# Reading an antibody interface around a tyrosine loop

A tyrosine sits between a glycine and a lysine in a loop of the target, a carboxypeptidase regulatory-like domain-containing protein from Pirellulaceae. It offers a binder, here an antibody Fv, a broad ring to pack against and a hydroxyl for hydrogen bonding. Every structure and every effect on binding below comes from computational prediction, not measurement.

Target sequence: MRLPVQTALSLAFATVFICLTGCSGETMVPVTGVVTLDGKPVSGLEVNFEPTGDVADRATATGYTQEDGSFSLVYPGYKQGAPVGEYIVRIAGAESLDDGTKVRVPAKYNTESELKETVTSSDKEFTFDLESK

Starting design: VH: QITLKESGPTLVKPTQTLTLTCTFSGFSLTEPARQVSWIRQPPGKALEWLASILLTNRKFYNPSLKSRLTVTKDTSKNQVVLTMTNMDPVDTATYYCARPDEGGLRYWGQGTLVTVSS VL: DIQMTQSPSSLSTSVGDRVTITCRASQDIYNFLAWYQQKPGKAPKLLIYDASSLQSGVASRFSGSGSGTDFTFTISSLQPEDVATYFCQQVYSNLMTFGQGTKLEIK

Predicted starting complex, target first:
Amino acid sequence: MRLPVQTALSLAFATVFICLTGCSGETMVPVTGVVTLDGKPVSGLEVNFEPTGDVADRATATGYTQEDGSFSLVYPGYKQGAPVGEYIVRIAGAESLDDGTKVRVPAKYNTESELKETVTSSDKEFTFDLESK
Amino acid sequence: QITLKESGPTLVKPTQTLTLTCTFSGFSLTEPARQVSWIRQPPGKALEWLASILLTNRKFYNPSLKSRLTVTKDTSKNQVVLTMTNMDPVDTATYYCARPDEGGLRYWGQGTLVTVSS
Amino acid sequence: DIQMTQSPSSLSTSVGDRVTITCRASQDIYNFLAWYQQKPGKAPKLLIYDASSLQSGVASRFSGSGSGTDFTFTISSLQPEDVATYFCQQVYSNLMTFGQGTKLEIK
């Protein structure tokens, strides 16, 4: 018996502490997608993934659409993506366009959103085909 | 190696418009979360955030100054431009541009002192 | 608008002493808080992010703790080179706000 039990316990203890800091947050994955309105891409839309279910340790992730309608989510603290989990998606209209006109997004995609999505390590790219009516 | 540098006038008269340019070097615009922020600091006083602009051209302004501020970008030149109208002596400050990375503002320019005086 | 209230506004203490600075947010910002050091004539330097994570190259005598609304920054044993102004910043919202700063001096 040449190996002290204390050495094995010390390693296990260190591992447990590392796990405790990571266990409060879900796995972060990159999340991307595309938004169209009446079949056309819209720039400057705000896409919010608001957590649902157990939300104690999850915040809203937000993306903004580019000219091709694509977005990538950013998490608070300038982090890429969002935790794995369930979300309600709210898409807010653009306040500024090239000529100052606003793009309106119907309430059923925003304040009264019916868009539910689940982020997993494999389901992390989303398409939203919105209709103005 | 990421660097930022502020350029523009160091002396501005009251009521004039200040235009400052932030020029980047040492990185490409490949991350969709990238943004540039303008922060000012009056001599001996606290930091005050002014504006931010994202790669997606989304802009954010300090609400108390929003009517005086415009931020734009020129990605082909790796530049962000801040315009602040109707300058007053209380706007005398060191103006910084900064780029956040995970967790906070990791990259700062050295700053430029702008004095507003007759 | 998320207000950050930092305390104390100034502090004078001795080399080797433990220094504690607090920062309070007007709403829950989870752990999305950064601490900066600023020496005269220099841009701020990020020391701590995510409330408690030490930035690479920063001395281990610096630490942070807290979550939600109440945050603490600690220097375990003050060194002469730590004379600076210290700021907290919430990084929860894109509308950035900073604490008023704490000027740290050695008596």

The prefixes H: and L: mark the antibody's heavy and light chains, and target residues have no prefix. Numbering is sequential along each chain, not by an antibody scheme. Each round makes one or more replacements in the baseline, the best design so far, and is compared with it.

## The loop around Tyr78 and the strand at Tyr64

Round 1 changes H:glycine 103 to phenylalanine, and the design ranks far worse. In CDR-H3, H:Gly103 makes a backbone-to-backbone hydrogen bond with Gly77. The variant cannot be placed reliably on the target, but a plausible inference is that such a close approach leaves no room for a ring.

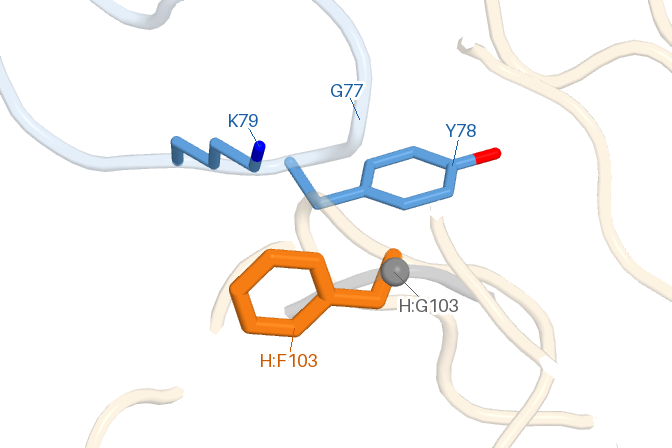
H:glycine 103 to phenylalanine is overlaid on the baseline pose near Gly77, Tyr78 and Lys79, with the old residue gray, the new orange and the target blue. Only one of the repeated predictions is pictured each time, with dashes for its possible hydrogen bonds; the discussion ignores those that don't recur across predictions.

Round 2 takes H:phenylalanine 60 to serine, leaving predicted binding about the same. The CDR-H2 ring rests against Tyr64, whereas serine makes no consistent contact. H:Leu54 and H:Arg58 also meet Tyr64 in the baseline, which may make the ring dispensable. Phenylalanine stays.

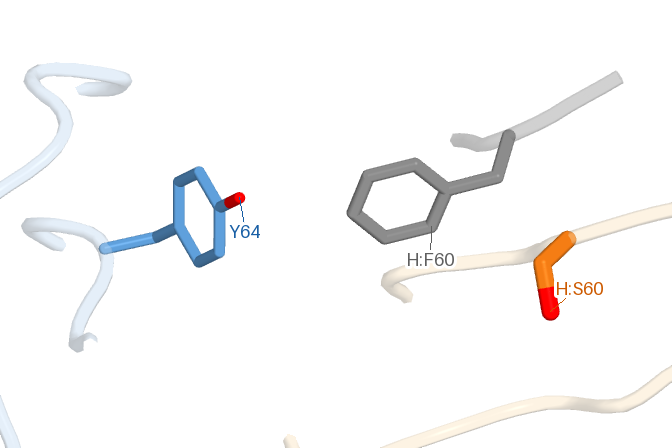
H:phenylalanine 60 to serine is shown beside Tyr64.

In round 3, L:phenylalanine 32 to tryptophan is predicted to impair binding severely. This CDR-L1 phenylalanine lies against Tyr75 and Pro76, and with tryptophan the binding arrangement becomes uncertain. Both are aromatic, so the larger indole may simply fit poorly.

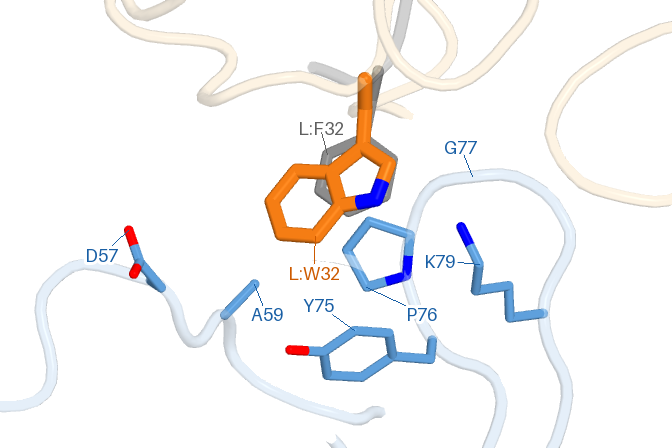
L:phenylalanine 32 to tryptophan is shown with target residues including Tyr75, Pro76, Gly77 and Lys79.

Round 4 changes H:proline 100 to leucine, and the modelled interface deteriorates sharply. The compact proline ring in CDR-H3 packs against Tyr78, while the leucine variant yields no trustworthy pose. Proline also restricts its own backbone, so the replacement could disturb both the contact and the loop's shape.

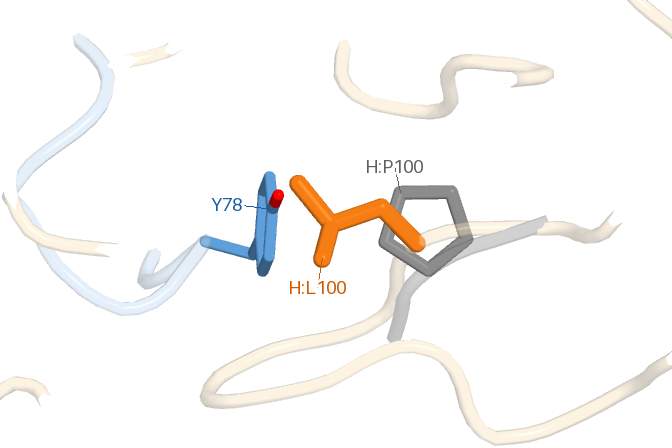
H:proline 100 to leucine is overlaid on the baseline pose beside Tyr78.

Round 5, L:tyrosine 92 to glycine, gives a much poorer predicted binder. The CDR-L3 tyrosine leans on Pro76, a common pairing of aromatic and proline rings. The variant's contacts are unresolved, but removing that ring and loosening the backbone could both contribute.

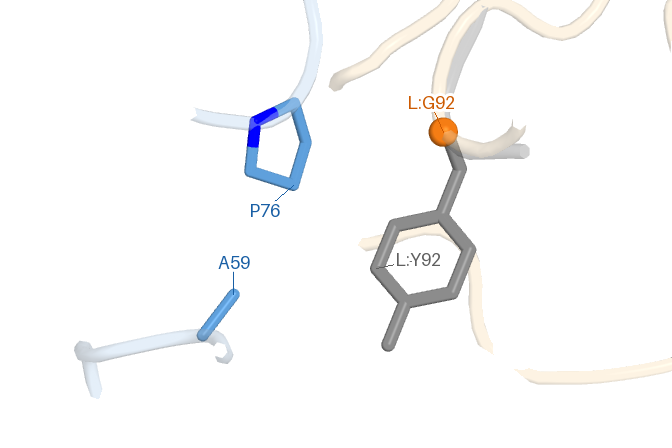
L:tyrosine 92 to glycine is overlaid on the baseline pose near Ala59 and Pro76.

Round 6 tries H:proline 100 to methionine, which is computed to be strongly unfavorable. Where proline meets Tyr78 in the baseline, this variant has no dependable placement. Even a flexible hydrophobic chain seems unable to stand in for the small, rigid ring.

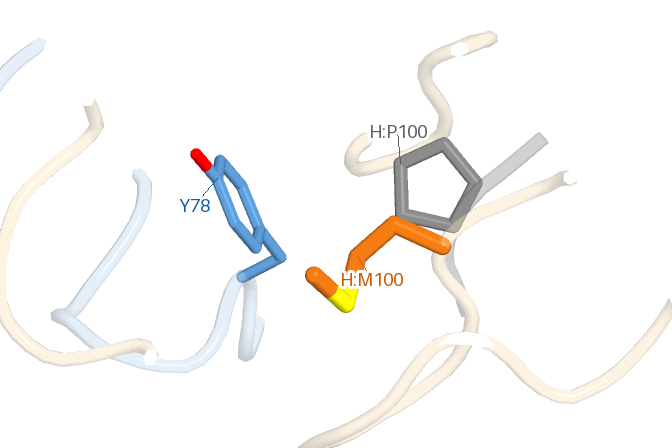
H:proline 100 to methionine is shown beside Tyr78.

In round 7, H:aspartate 101 to methionine leaves the ranking essentially unchanged. Both residues only graze Gly77 and Tyr78, which may explain why losing a charge right beside H:Pro100 matters so little. The starting design remains the baseline.

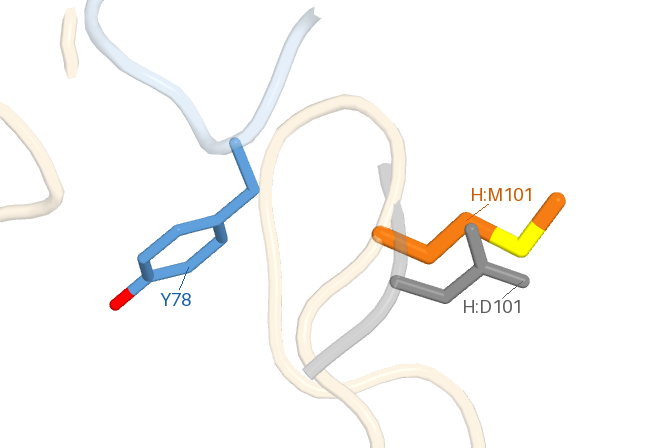
H:aspartate 101 to methionine is shown near Tyr78.

## The flanks at Arg58 and Val74

Round 8 changes L:tyrosine 30 to leucine, and the design ranks far better. The CDR-L1 tyrosine only brushes the target's Ala56 and Arg58, whereas leucine packs against Arg58 and Ala59. Elsewhere, H:Leu105 gains contact with Tyr78, and L:Phe32 with Lys79. The shorter, branched side chain may suit alanine's methyl group and arginine's aliphatic stem, letting the antibody settle closer. This becomes the baseline.

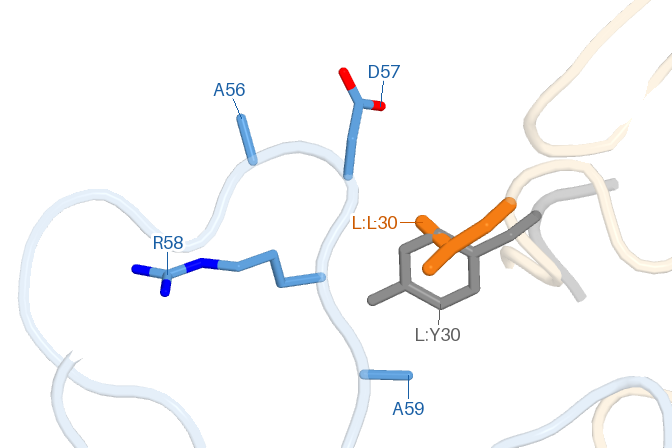
L:tyrosine 30 to leucine is shown with Ala56, Asp57, Arg58 and Ala59.

Round 9, H:leucine 55 to tryptophan, is predicted to improve binding. Leucine in CDR-H2 hardly reaches Gln66, while tryptophan rests on Val74, probably because its broad indole can span the gap to that hydrophobic side chain. L:Gln89 also gains a hydrogen bond to Tyr78. In exchange, H:Pro32 loses its packing with Ser72, H:Leu105 with Tyr78, and L:Phe32 with Lys79. H:Trp55 joins L:Leu30 in the baseline.

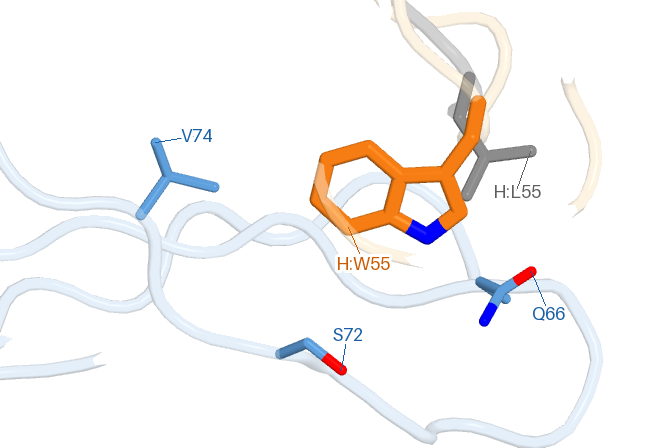
H:leucine 55 to tryptophan is shown with Gln66, Ser72 and Val74.

## In and around the stretch from Pro76 to Lys79

Round 10 takes L:tyrosine 92 to phenylalanine, and the result is computed to be neutral. Either ring packs against Pro76. Read alongside the glycine variant, this suggests that the ring matters and the hydroxyl adds little. The baseline keeps tyrosine.

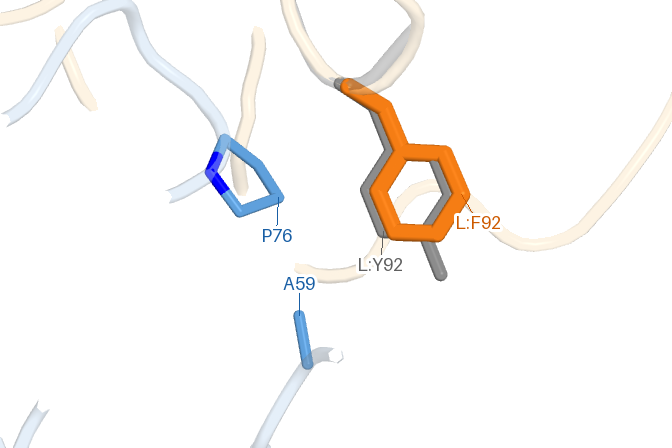
L:tyrosine 92 to phenylalanine is shown near Ala59 and Pro76.

Round 11 combines H:glutamate 102 to arginine with L:tyrosine 92 to valine, and the modelled interface deteriorates greatly. Glutamate in CDR-H3 lies against Lys79, but arginine only skims Gly77 and Tyr78. Valine gives up Pro76, packs against the target's Arg58 and makes backbone hydrogen bonds with Ala59 and Tyr75. The pose shifts, and L:Phe32 loses contact with Gly77. Repulsion from Lys79 or loss of the aromatic ring could be responsible, and this round cannot separate them. Neither replacement is kept.

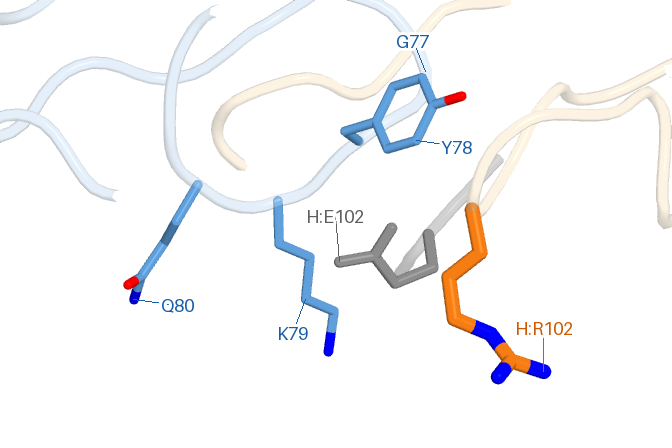
H:glutamate 102 to arginine is shown with Gly77, Tyr78, Lys79 and Gln80.

In round 12, L:asparagine 31 to glutamine ranks about level with the baseline. Neither amide holds a steady contact with the target, so extra length at this CDR-L1 position appears to offer nothing. Asparagine stays.

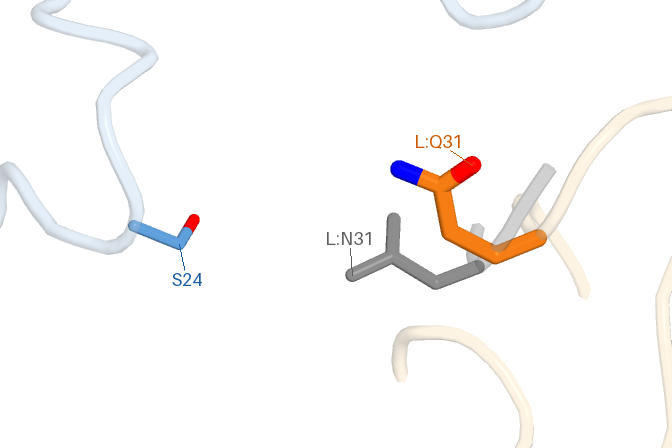
L:asparagine 31 to glutamine is shown with the target's Ser24.

Round 13 changes H:proline 100 to tyrosine, producing a far poorer predicted binder. The antibody adopts a different pose, with the new ring against Lys102 instead of Tyr78, so the new contact probably reflects a failure to fit the original site. Branched, flexible and aromatic replacements have all fared badly here, and proline is retained.

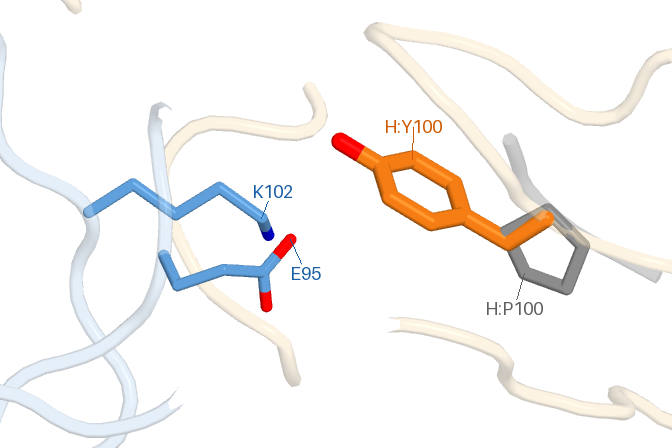
H:proline 100 to tyrosine is shown near the target's Glu95 and Lys102, with the baseline antibody overlaid on the variant's pose.

Round 14 pairs H:arginine 58 to lysine with L:valine 91 to alanine, and the modelled interface improves. In CDR-H2, lysine keeps arginine's positive charge and its packing against Tyr64. In CDR-L3, alanine preserves the backbone hydrogen bond with Gly77 and the contact with Tyr78, but no longer packs against Gly77. A smaller side chain might ease crowding, though the contacts do not clearly explain the gain and neither replacement can be credited alone. Both enter the baseline.

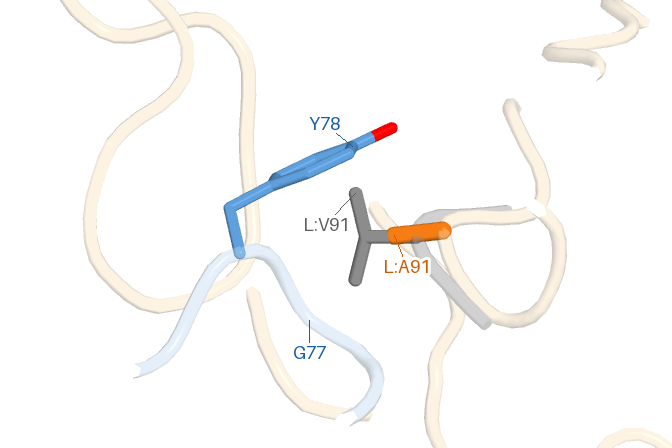
L:valine 91 to alanine is shown beside Gly77 and Tyr78.

Round 15 changes H:aspartate 101 to arginine and H:glycine 104 to serine, which together are predicted to impair binding heavily. In the baseline, both CDR-H3 residues lightly touch Tyr78, and the glycine also brushes Gly77. The variant's placement is too uncertain to read. Methionine is tolerated at H:101, so losing aspartate is an unlikely cause, but the added positive charge or the loss of glycine's backbone freedom could be. The baseline stands.

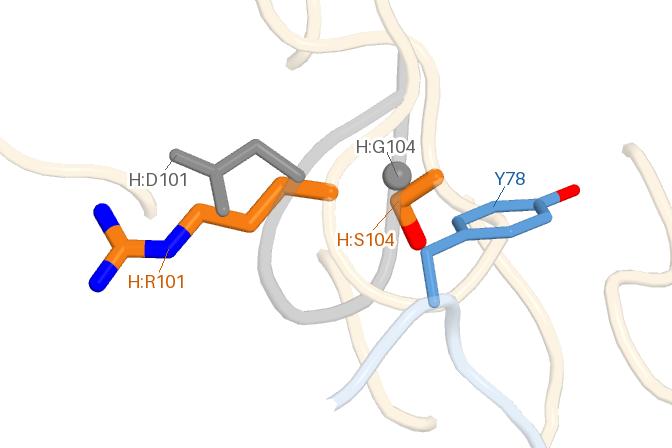
H:aspartate 101 to arginine and H:glycine 104 to serine are overlaid on the baseline pose near Tyr78.

## The whole interface

The best design is that of round 14, which carries L:Leu30, H:Trp55, H:Lys58 and L:Ala91. It ranks far better than the start, and its interface is predicted with confidence.

Final design: VH: QITLKESGPTLVKPTQTLTLTCTFSGFSLTEPARQVSWIRQPPGKALEWLASILWTNKKFYNPSLKSRLTVTKDTSKNQVVLTMTNMDPVDTATYYCARPDEGGLRYWGQGTLVTVSS VL: DIQMTQSPSSLSTSVGDRVTITCRASQDILNFLAWYQQKPGKAPKLLIYDASSLQSGVASRFSGSGSGTDFTFTISSLQPEDVATYFCQQAYSNLMTFGQGTKLEIK

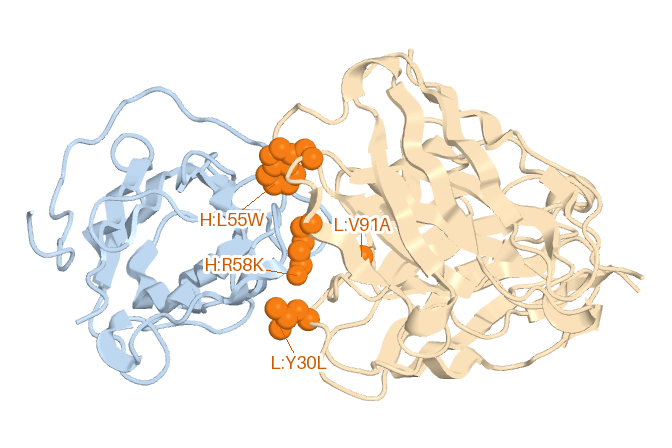
The whole final complex shows the target in pale blue, the antibody in pale orange and the side chains that differ from the start as orange spheres.

The predictions favor a binder that fits closely around the loop from Tyr75 to Lys79. H:Pro100, L:Ala91 and L:Met96 surround Tyr78 with nonpolar surface, while L:Gln89 hydrogen bonds to it. The small residues H:Gly103 and L:Ala91 bond to the backbone of Gly77, and acidic L:Asp50 forms a salt bridge with Lys79, though L:50, L:89 and L:96 are never varied. Against Pro76, the predictions prefer single aromatic rings: phenylalanine at L:32, and tyrosine or phenylalanine at L:92.

On the flanks, they favor hydrophobic side chains sized to the local surface, with leucine at L:30 against Asp57 to Ala59 and tryptophan at H:55 over Val74. H:Leu54, H:Lys58 and H:Phe60 cover Tyr64, although H:60 also tolerates serine. What they argue against is added bulk at H:100, H:103 or L:32 and removal of the ring at L:92. New arginines in CDR-H3 deserve caution too, though that evidence comes only from paired replacements.